The target was a YciI family protein from Nevskia: MKHFLVESTYLVPLATLETVRGAHRVYLQAGIDQGMVLCAGPQASGVGGVILVRGDSQETIEAFFASDPYVREGFARYRYVEFKPVLHAPLLADWTGAA

The starting binder was a nanobody: QVQLVESGGGPVEAGGSLRLSCAASGRTSSIEFMAWFRQAPGKEREFLSVLAWKYGPASIADSVKGRFTMSRDPAKITVYLQMNGLKPEDTAVYYCAASSDRNFLHLRDPEQYDDWGQGTQVTVSS

Backbone model:
Amino acid sequence: MKHFLVESTYLVPLATLETVRGAHRVYLQAGIDQGMVLCAGPQASGVGGVILVRGDSQETIEAFFASDPYVREGFARYRYVEFKPVLHAPLLADWTGAA
Amino acid sequence: QVQLVESGGGPVEAGGSLRLSCAASGRTSSIEFMAWFRQAPGKEREFLSVLAWKYGPASIADSVKGRFTMSRDPAKITVYLQMNGLKPEDTAVYYCAASSDRNFLHLRDPEQYDDWGQGTQVTVSS
């Protein structure tokens, strides 16, 4: 099990992004339901978003996000940063664990 | 101007399963989201699930997660609600709804849906 910070950068104006924002949020909620996505939200600066995610590999995570409305429509570019959650709040023990 | 017709409801014993269908017709190209809600006697309408029509994956309410799943058939312009492990408290009228222009923050709110089916009754006996 590997853990990633996924940083998105918006490639279109917010008005254009908003045409699929509802669909994007439903997509991420499905990822949360599968236990893959921990949380997600827009950056305060407005230039993109952040998603905390886990999976078997970066390839698996990229395959999941390939159908994300933001990626599929070309409205955002995603960058993947793998990290090891060596420190975590007790609430997150299951999500940060190996199984 | 989207017409929604639910089917597949009826009586079922506790522990049983049902599959509800909702066929859409009319201006179906305008559909952005499709959802399932239910309403038990004397209660407010409860959100169950939603999917973004063009993209497919569904979100399921925590109260029915693991028992209910939502899917779609684009060729028939139909969504389904598969209900397993049914309990007497699942007794309700189940509604299909469609929205053309709502963002996610409002998709659990019934007022955000433009078109509704007539509902199909599910009755779960002990």
């Amino acid at each position: 099990m590997k853990h990633f910070l996924v940083e998105s950068t918006y490639l279109v104006p917010l008005a254009t992004l908003e045409t699929v924002r509802g669909a994007h949020r439903v997509y991420l909620q499905a990822g949360i339901d599968q236990g893959m996505v921990l949380c997600a939200g827009p950056q305060a600066s407005g230039v993109g978003g952040v998603i905390l995610v886990r999976g078997d590999s970066q390839e698996t995570i990229e395959a999941f996000f390939a159908s994300d409305p933001y990626v599929r429509e070309g409205f955002a570019r995603y960058r993947y940063v793998e990290f090891k959650p060596v420190l975590h709040a007790p609430l997150l023990a299951d999500w940060t664990g190996a199984a | 101007q989207v017409q929604l017709v639910e089917s597949g409801g009826g009586p079922v014993e506790a522990g049983g399963s049902l599959r509800l269908s909702c066929a859409a017709s009319g201006r179906t190209s305008s559909i952005e989201f499709m959802a399932w809600f239910r309403q038990a006697p004397g209660k407010e309408r409860e959100f169950l699930s939603v999917l973004a029509w063009k993209y497919g994956p569904a979100s399921i309410a925590d109260s029915v997660k693991g028992r209910f799943t939502m899917s779609r058939d684009p060729a028939k312009i139909t969504v389904y609600l598969q209900m397993n492990g049914l309990k007497p408290e699942d007794t309700a009228v189940y509604y299909c709804a469609a929205s053309s222009d709502r963002n996610f923050l409002h998709l659990r709110d019934p007022e955000q849906y433009d078109d509704w089916g007539q509902g199909t009754q599910v009755t779960v006996s002990s």

The site was a helical surface spanning target residues Glu18 to Asp33 and Ser67 to Glu73. It offered a largely nonpolar patch (Gly22, Ala23, Val26, Tyr27 and Pro69) among charged side chains. Numbering here runs sequentially along each chain, without an antibody scheme. All structures and binding effects were computed, so they are plausible guesses rather than measurements. Each mutant was compared with the parent sequence, the best design up to that point.

The first mutant combined F33S in CDR1 with S59T in CDR2. The binder's Phe33 had rested on the target's Gly22, Ala23 and Val26, and Ser59 on Gln29. The predicted interaction lost much of its strength. No reliable pose emerged, perhaps because serine could not cover the nonpolar patch.

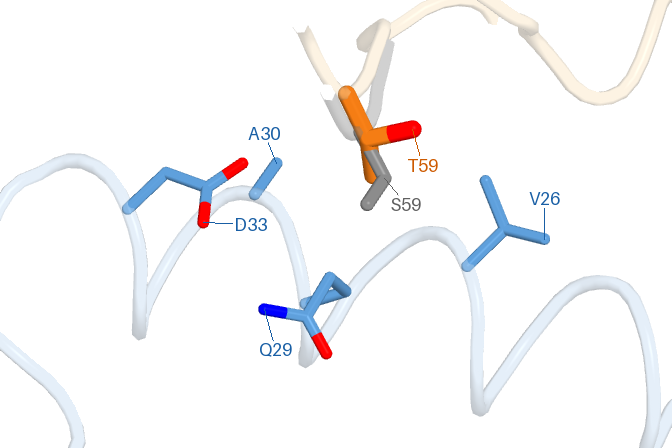
S59T near target Gln29 and Asp33, with the old side chain gray, the new one orange and target residues blue. In every panel, a dashed line is a polar contact in that particular model; the discussion ignores those that don't recur across predictions.

K54R and Y55A changed neighbors in CDR2. Lys54 had hydrogen-bonded through its backbone to target Arg72, while Tyr55 lay against Ala23, Pro69 and Arg72 and hydrogen-bonded to Glu73. Per the model, the pair probably lowered affinity sharply. The binder's placement became uncertain, with the lost tyrosine a likelier cause than the conservative lysine swap.

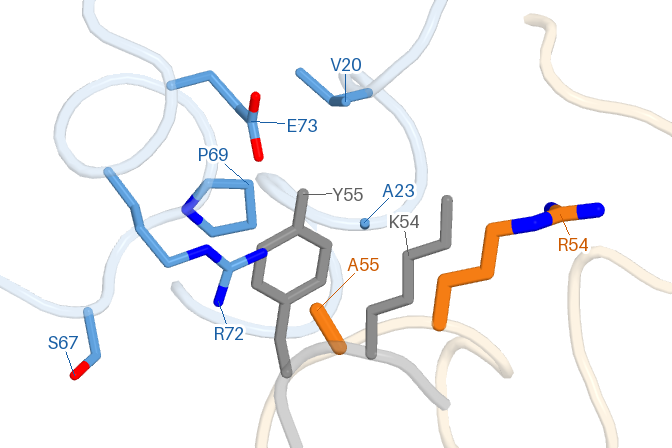
Y55A and K54R near target Pro69, Arg72 and Glu73.

S59Y and L105Y put tyrosines where Ser59 had met target Gln29 and where Leu105, in CDR3, had met Arg25. The bottom line was far poorer predicted binding. Either ring may have been too bulky, but there was no dependable complex to inspect.

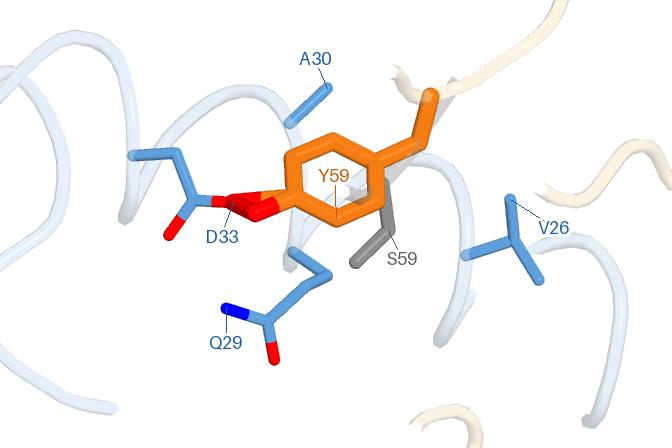
S59Y near target Val26, Gln29 and Asp33.

F33L and S59T revisited the ring over target Gly22, Ala23 and Val26 and the serine beside Gln29. The modelled interaction was much weaker than that of the parent sequence, with no settled pose. Leucine may have been a poor substitute for a flat ring, although S59T, shared with the first mutant, could also explain both losses.

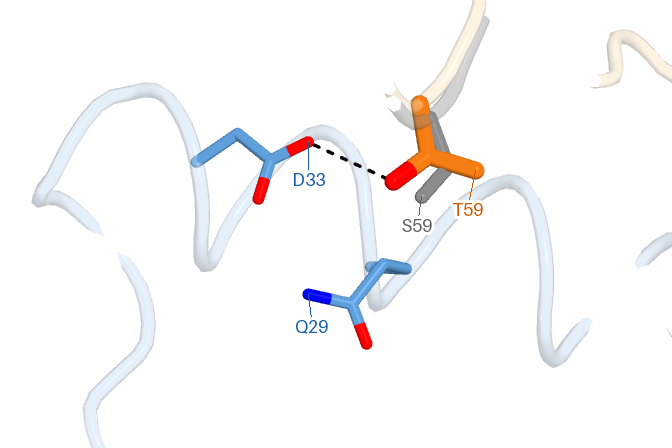
S59T beside target Gln29 and Asp33.

A58P and F104N altered peripheral residues: Ala58 had grazed target Ala30 and Asp33, and Phe104 had grazed Gly22. According to the model, affinity probably did not change. Both positions stayed marginal, which may explain the tolerance, and Leu105 picked up a contact with target Arg21. Neither mutation was kept.

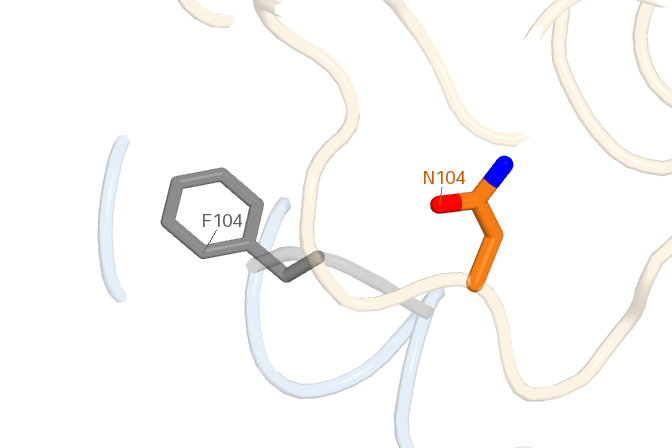
F104N, with the old binder laid onto the new pose and no target residue close enough to draw.

Y55G removed the ring lying on target Ala23, Pro69 and Arg72, while D101P changed a CDR3 residue with no steady contact. The verdict was much poorer predicted binding, without a trustworthy pose. Losing Tyr55 was again a suspect, though glycine and proline can also reshape loops.

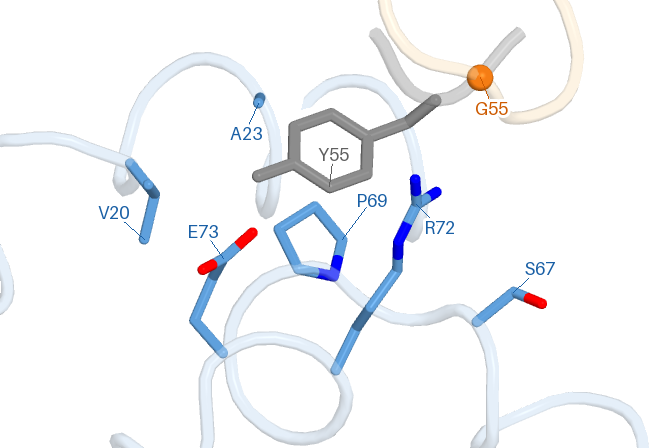
Y55G laid onto the earlier pose, near target Ala23, Pro69, Arg72 and Glu73.

A58W enlarged the alanine skirting target Ala30 and Asp33, and N103S shortened an asparagine that had no regular partner. The computed interaction weakened greatly. The binder could not be placed with confidence, possibly because tryptophan needed more room than was available.

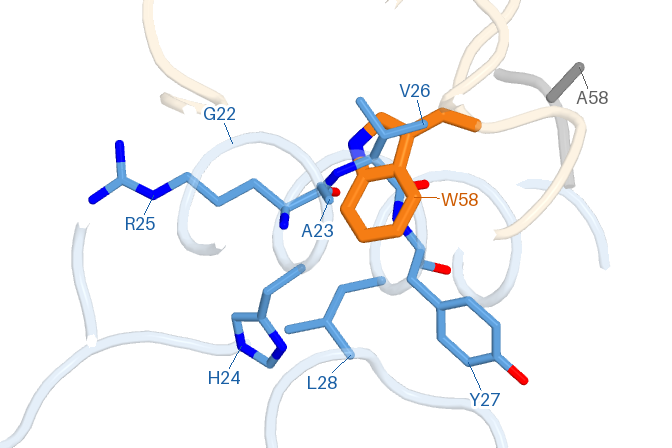
A58W laid onto the earlier pose, near target residues Gly22 to Leu28.

F33Q and V50M both lay near target Val26, which Phe33 had covered and Val50 had only brushed. The model indicated a probable steep drop in affinity. It gave no clear pose, but a polar amide would plausibly suit that nonpolar surface poorly, and methionine may have added crowding.

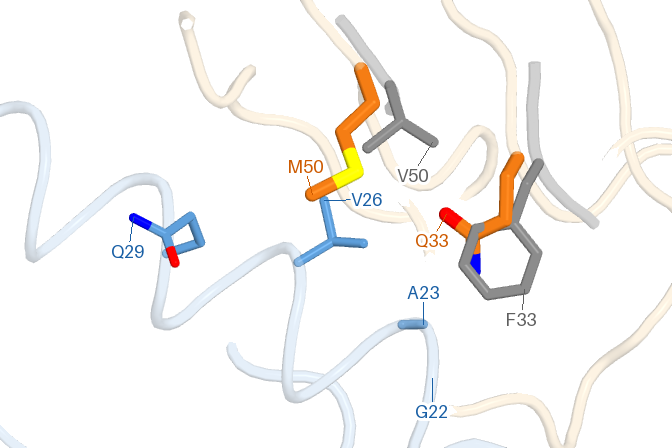
F33Q and V50M near target Gly22, Ala23 and Val26.

A58S and F104L returned to the light contacts of Ala58 with target Ala30 and Asp33, and of Phe104 with Gly22. On balance, predicted binding was unaffected, and the starting design remained the parent sequence. Both new side chains stayed at the fringe. Ala52 and Pro57 reached target Val26, and Arg102 formed a backbone hydrogen bond with Gly22, without evident benefit.

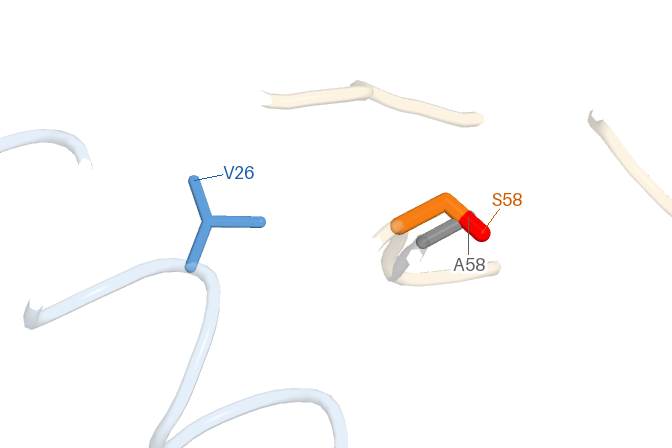
A58S beside target Val26.

P57F and L105E replaced a CDR2 proline that had touched target Tyr27 and the leucine against Arg25. The predicted interaction gained greatly in strength, and this mutant became the parent sequence. Phe57 spread across target Ala23, Val26, Tyr27 and Pro69, while Glu105 still lay against Arg25. Val50 and Ala52 settled on target Val26, and the backbones of Arg102 and target Gly22 hydrogen-bonded. Broader nonpolar coverage and an acid near arginine could both have helped.

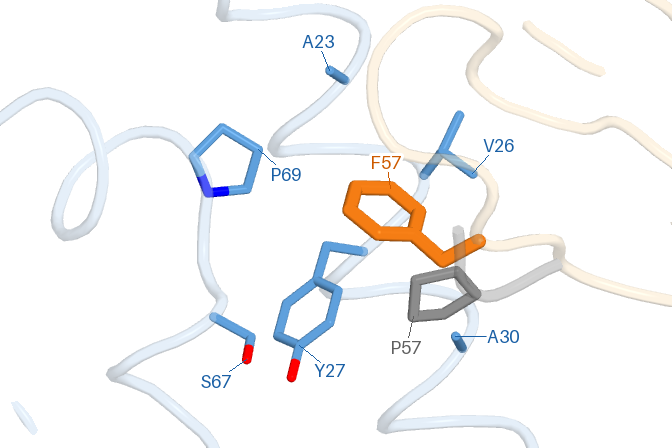
P57F among target Ala23, Val26, Tyr27 and Pro69.

F57P took that ring out again, and N103D replaced an asparagine that now hydrogen-bonded to target Arg21 and, through its backbone, Arg25. Per the model, affinity probably fell a long way. Asp103 formed a salt bridge with Arg21, but Pro57 reached only Tyr27, and Ala52 and Glu105 lost their hold on Val26 and Arg25, respectively. The salt bridge apparently could not offset the lost packing.

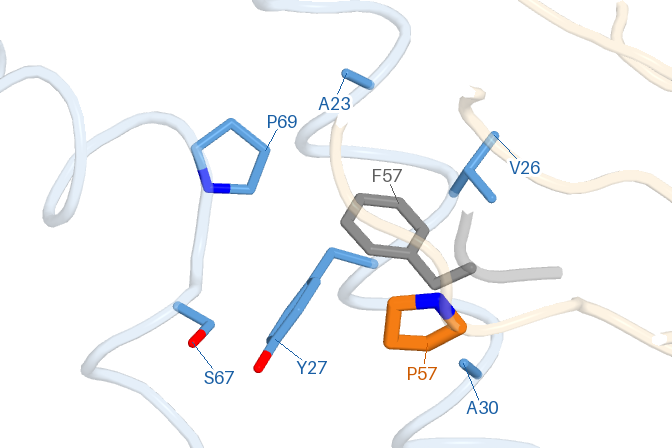
F57P among target Ala23, Val26, Tyr27 and Pro69.

F33A with N103D trimmed the ring over target Gly22, Ala23 and Val26 and changed the same partner of Arg21 and Arg25. The result was far poorer computed binding. Asp103 bridged to both arginines, and Arg108 to target Asp33, but Ala33 made no lasting contact and Glu105 no longer leaned on Arg25. The missing ring seemed the likeliest cause.

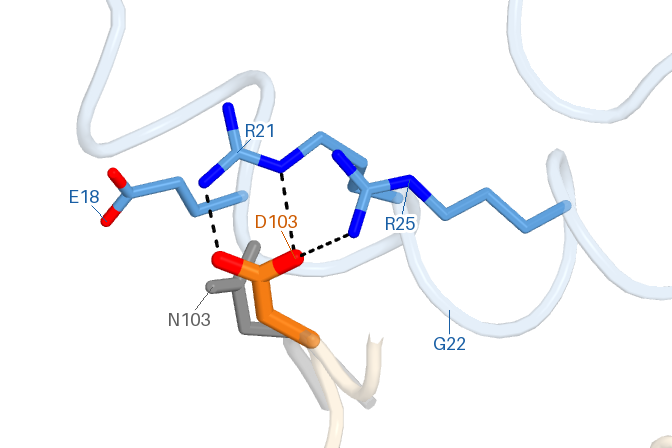
N103D near target Glu18, Arg21 and Arg25.

Y55T and F57L removed two CDR2 rings that had shared target Ala23 and Pro69. The modelled interaction lost considerable strength against the parent sequence. No convincing pose remained, suggesting that the smaller side chains could not span this surface.

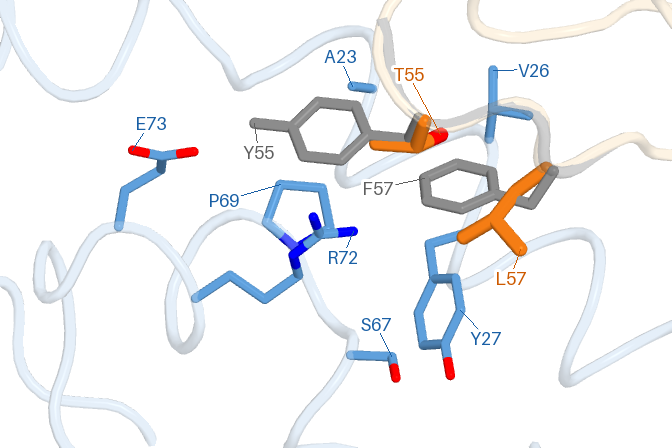
F57L and Y55T laid onto the earlier pose, near target Ala23, Tyr27, Pro69 and Glu73.

R102K and N103D changed adjacent CDR3 residues. Arg102 had touched target Thr19 and bonded backbone to backbone with Gly22, while Asn103 had engaged Arg21 and Arg25. By the model's estimate, the pair probably boosted affinity, and both mutations were carried forward. Lys102 preserved the old contacts, and the Phe104 backbone gained a hydrogen bond to target Arg25. Asp103 formed salt bridges with Arg21 and Arg25, which plausibly outweighed repulsion from the target's nearby Glu18. The earlier losses with N103D therefore likely reflected its companion mutations.

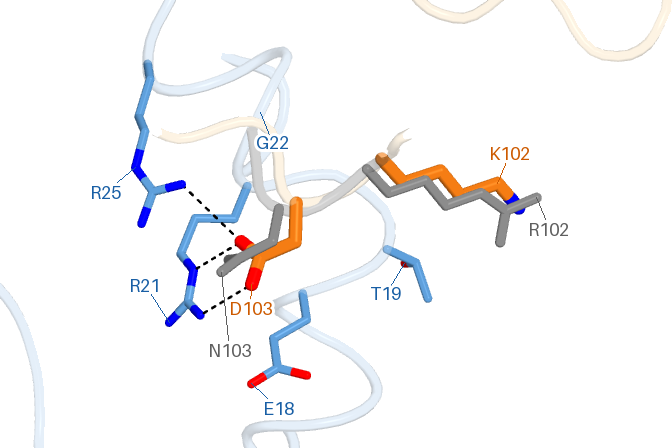
R102K and N103D near target Glu18, Thr19, Arg21 and Arg25.

A58I and F104Y enlarged the alanine now brushing target Val26 and Ala30 and the phenylalanine whose backbone held Arg25. The upshot was poorer predicted binding. Ile58 stayed peripheral and Tyr104 kept the backbone bond, but Lys54 and Tyr55 lost their links to target Glu73, and Phe57 left Ala23. The branched isoleucine may have displaced CDR2.

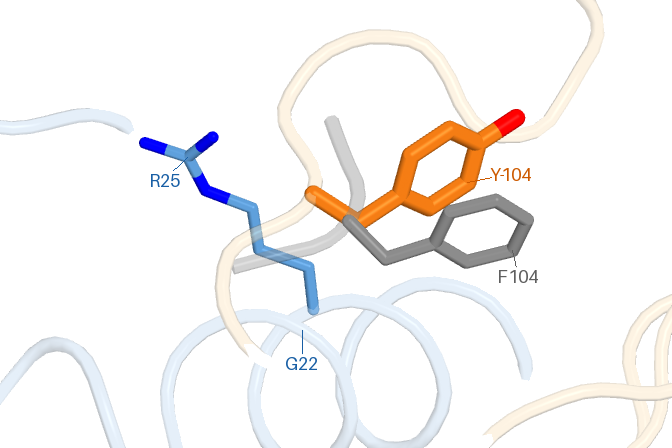
F104Y near target Gly22 and Arg25.

F33Y added a hydroxyl to the ring on target Gly22, Ala23 and Val26, and E105V replaced the acid against Arg25. The predicted interaction became far weaker. Tyr33 retained its packing and even hydrogen-bonded to the Ala23 backbone, but Val105 scarcely reached Arg25, and Lys102 let go of Thr19 and Gly22. Either mutation could have unsettled CDR3.

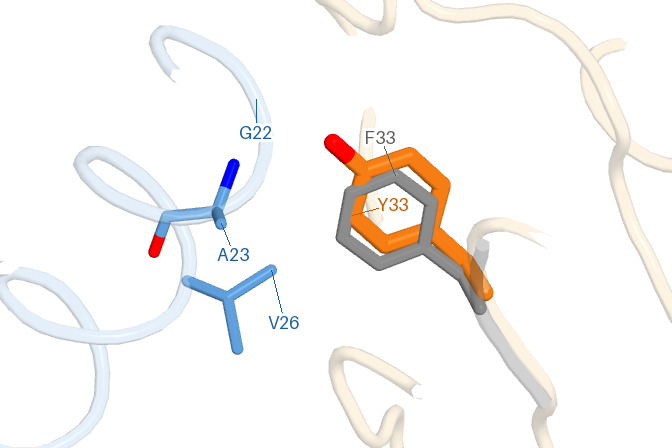
F33Y near target Gly22, Ala23 and Val26.

F57I and F104N replaced the ring spanning target Ala23, Val26, Tyr27 and Pro69 and the residue backbone-bonded to Arg25. The model suggested that affinity probably declined. Ile57 missed Ala23, and Arg25 lost both that backbone bond and its salt bridge to Asp103, though it gained one to Glu105. Reduced coverage or a shifted CDR3 may have been responsible.

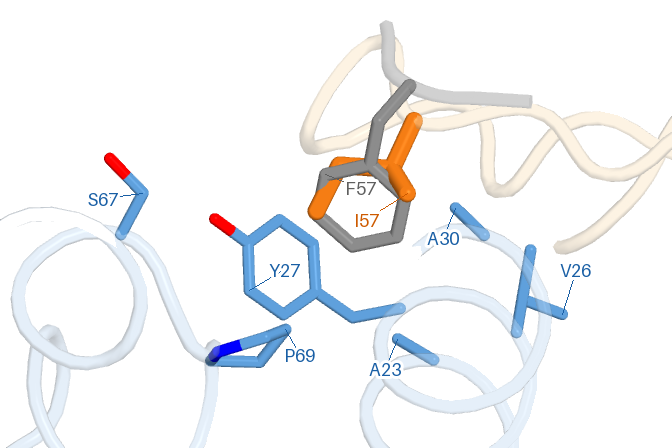
F57I among target Ala23, Val26, Tyr27 and Pro69.

F104L and L107F moved a ring along CDR3, where the Phe104 backbone had held target Arg25 and Leu107 had touched Val26. The bottom line was improved predicted binding, and both mutations were kept. Leu104 retained the backbone bond, and Phe107 covered Gln29 as well as Val26. Arg108 hydrogen-bonded to target Gln29, and the Asp103 backbone to Arg25, although Ala52 left Val26. Since F104L had appeared in a neutral mutant, the wider reach of Phe107 was a plausible explanation, but it was never tested alone.

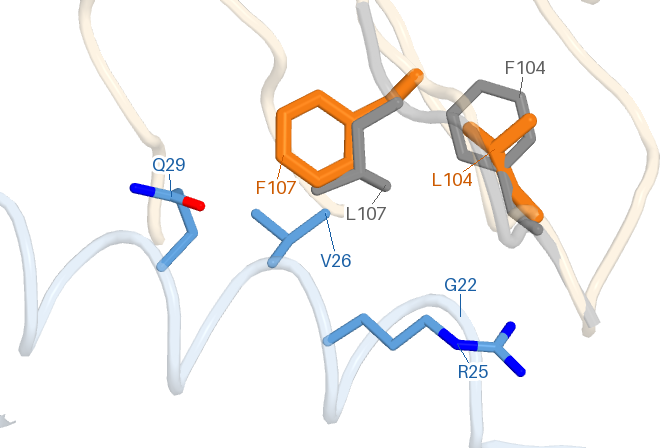
L107F and F104L near target Arg25, Val26 and Gln29.

The best design carried P57F, R102K, N103D, F104L, L105E and L107F, and was predicted to bind far better than the start, with a confidently modelled interface: QVQLVESGGGPVEAGGSLRLSCAASGRTSSIEFMAWFRQAPGKEREFLSVLAWKYGFASIADSVKGRFTMSRDPAKITVYLQMNGLKPEDTAVYYCAASSDKDLEHFRDPEQYDDWGQGTQVTVSS

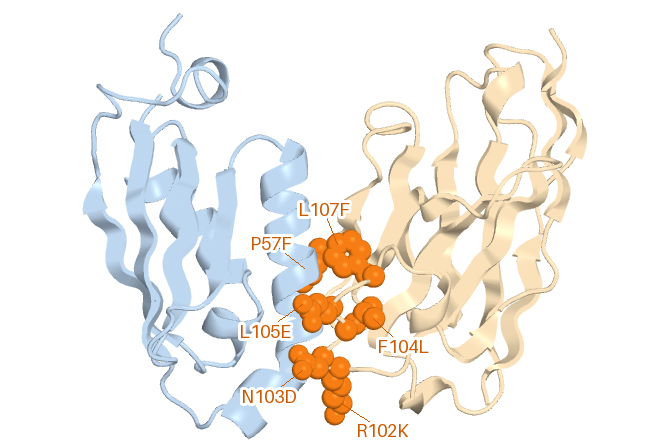
The final complex, with the target pale blue, the binder pale orange and side chains that differ from the start as orange spheres.

For this target, the predictions favored aromatic cover over the nonpolar patch: binder Phe33 on Gly22, Ala23 and Val26, Phe57 reaching across to Tyr27 and Pro69, and Phe107 on Val26 and Gln29. Tyr55 added both packing and a hydrogen bond to target Glu73. They also favored acids at binder positions 103 and 105, near the target's Arg21 and Arg25, supported by CDR3 backbone hydrogen bonds. Position 104 accepted leucine in place of its ring.

The predictions argued against smaller or more polar residues at binder positions 33, 55 and 57, and against added bulk at 58 or 59, although every such mutation came paired with another. A new salt bridge or hydrogen bond was not enough to raise predicted affinity when the central packing gave way.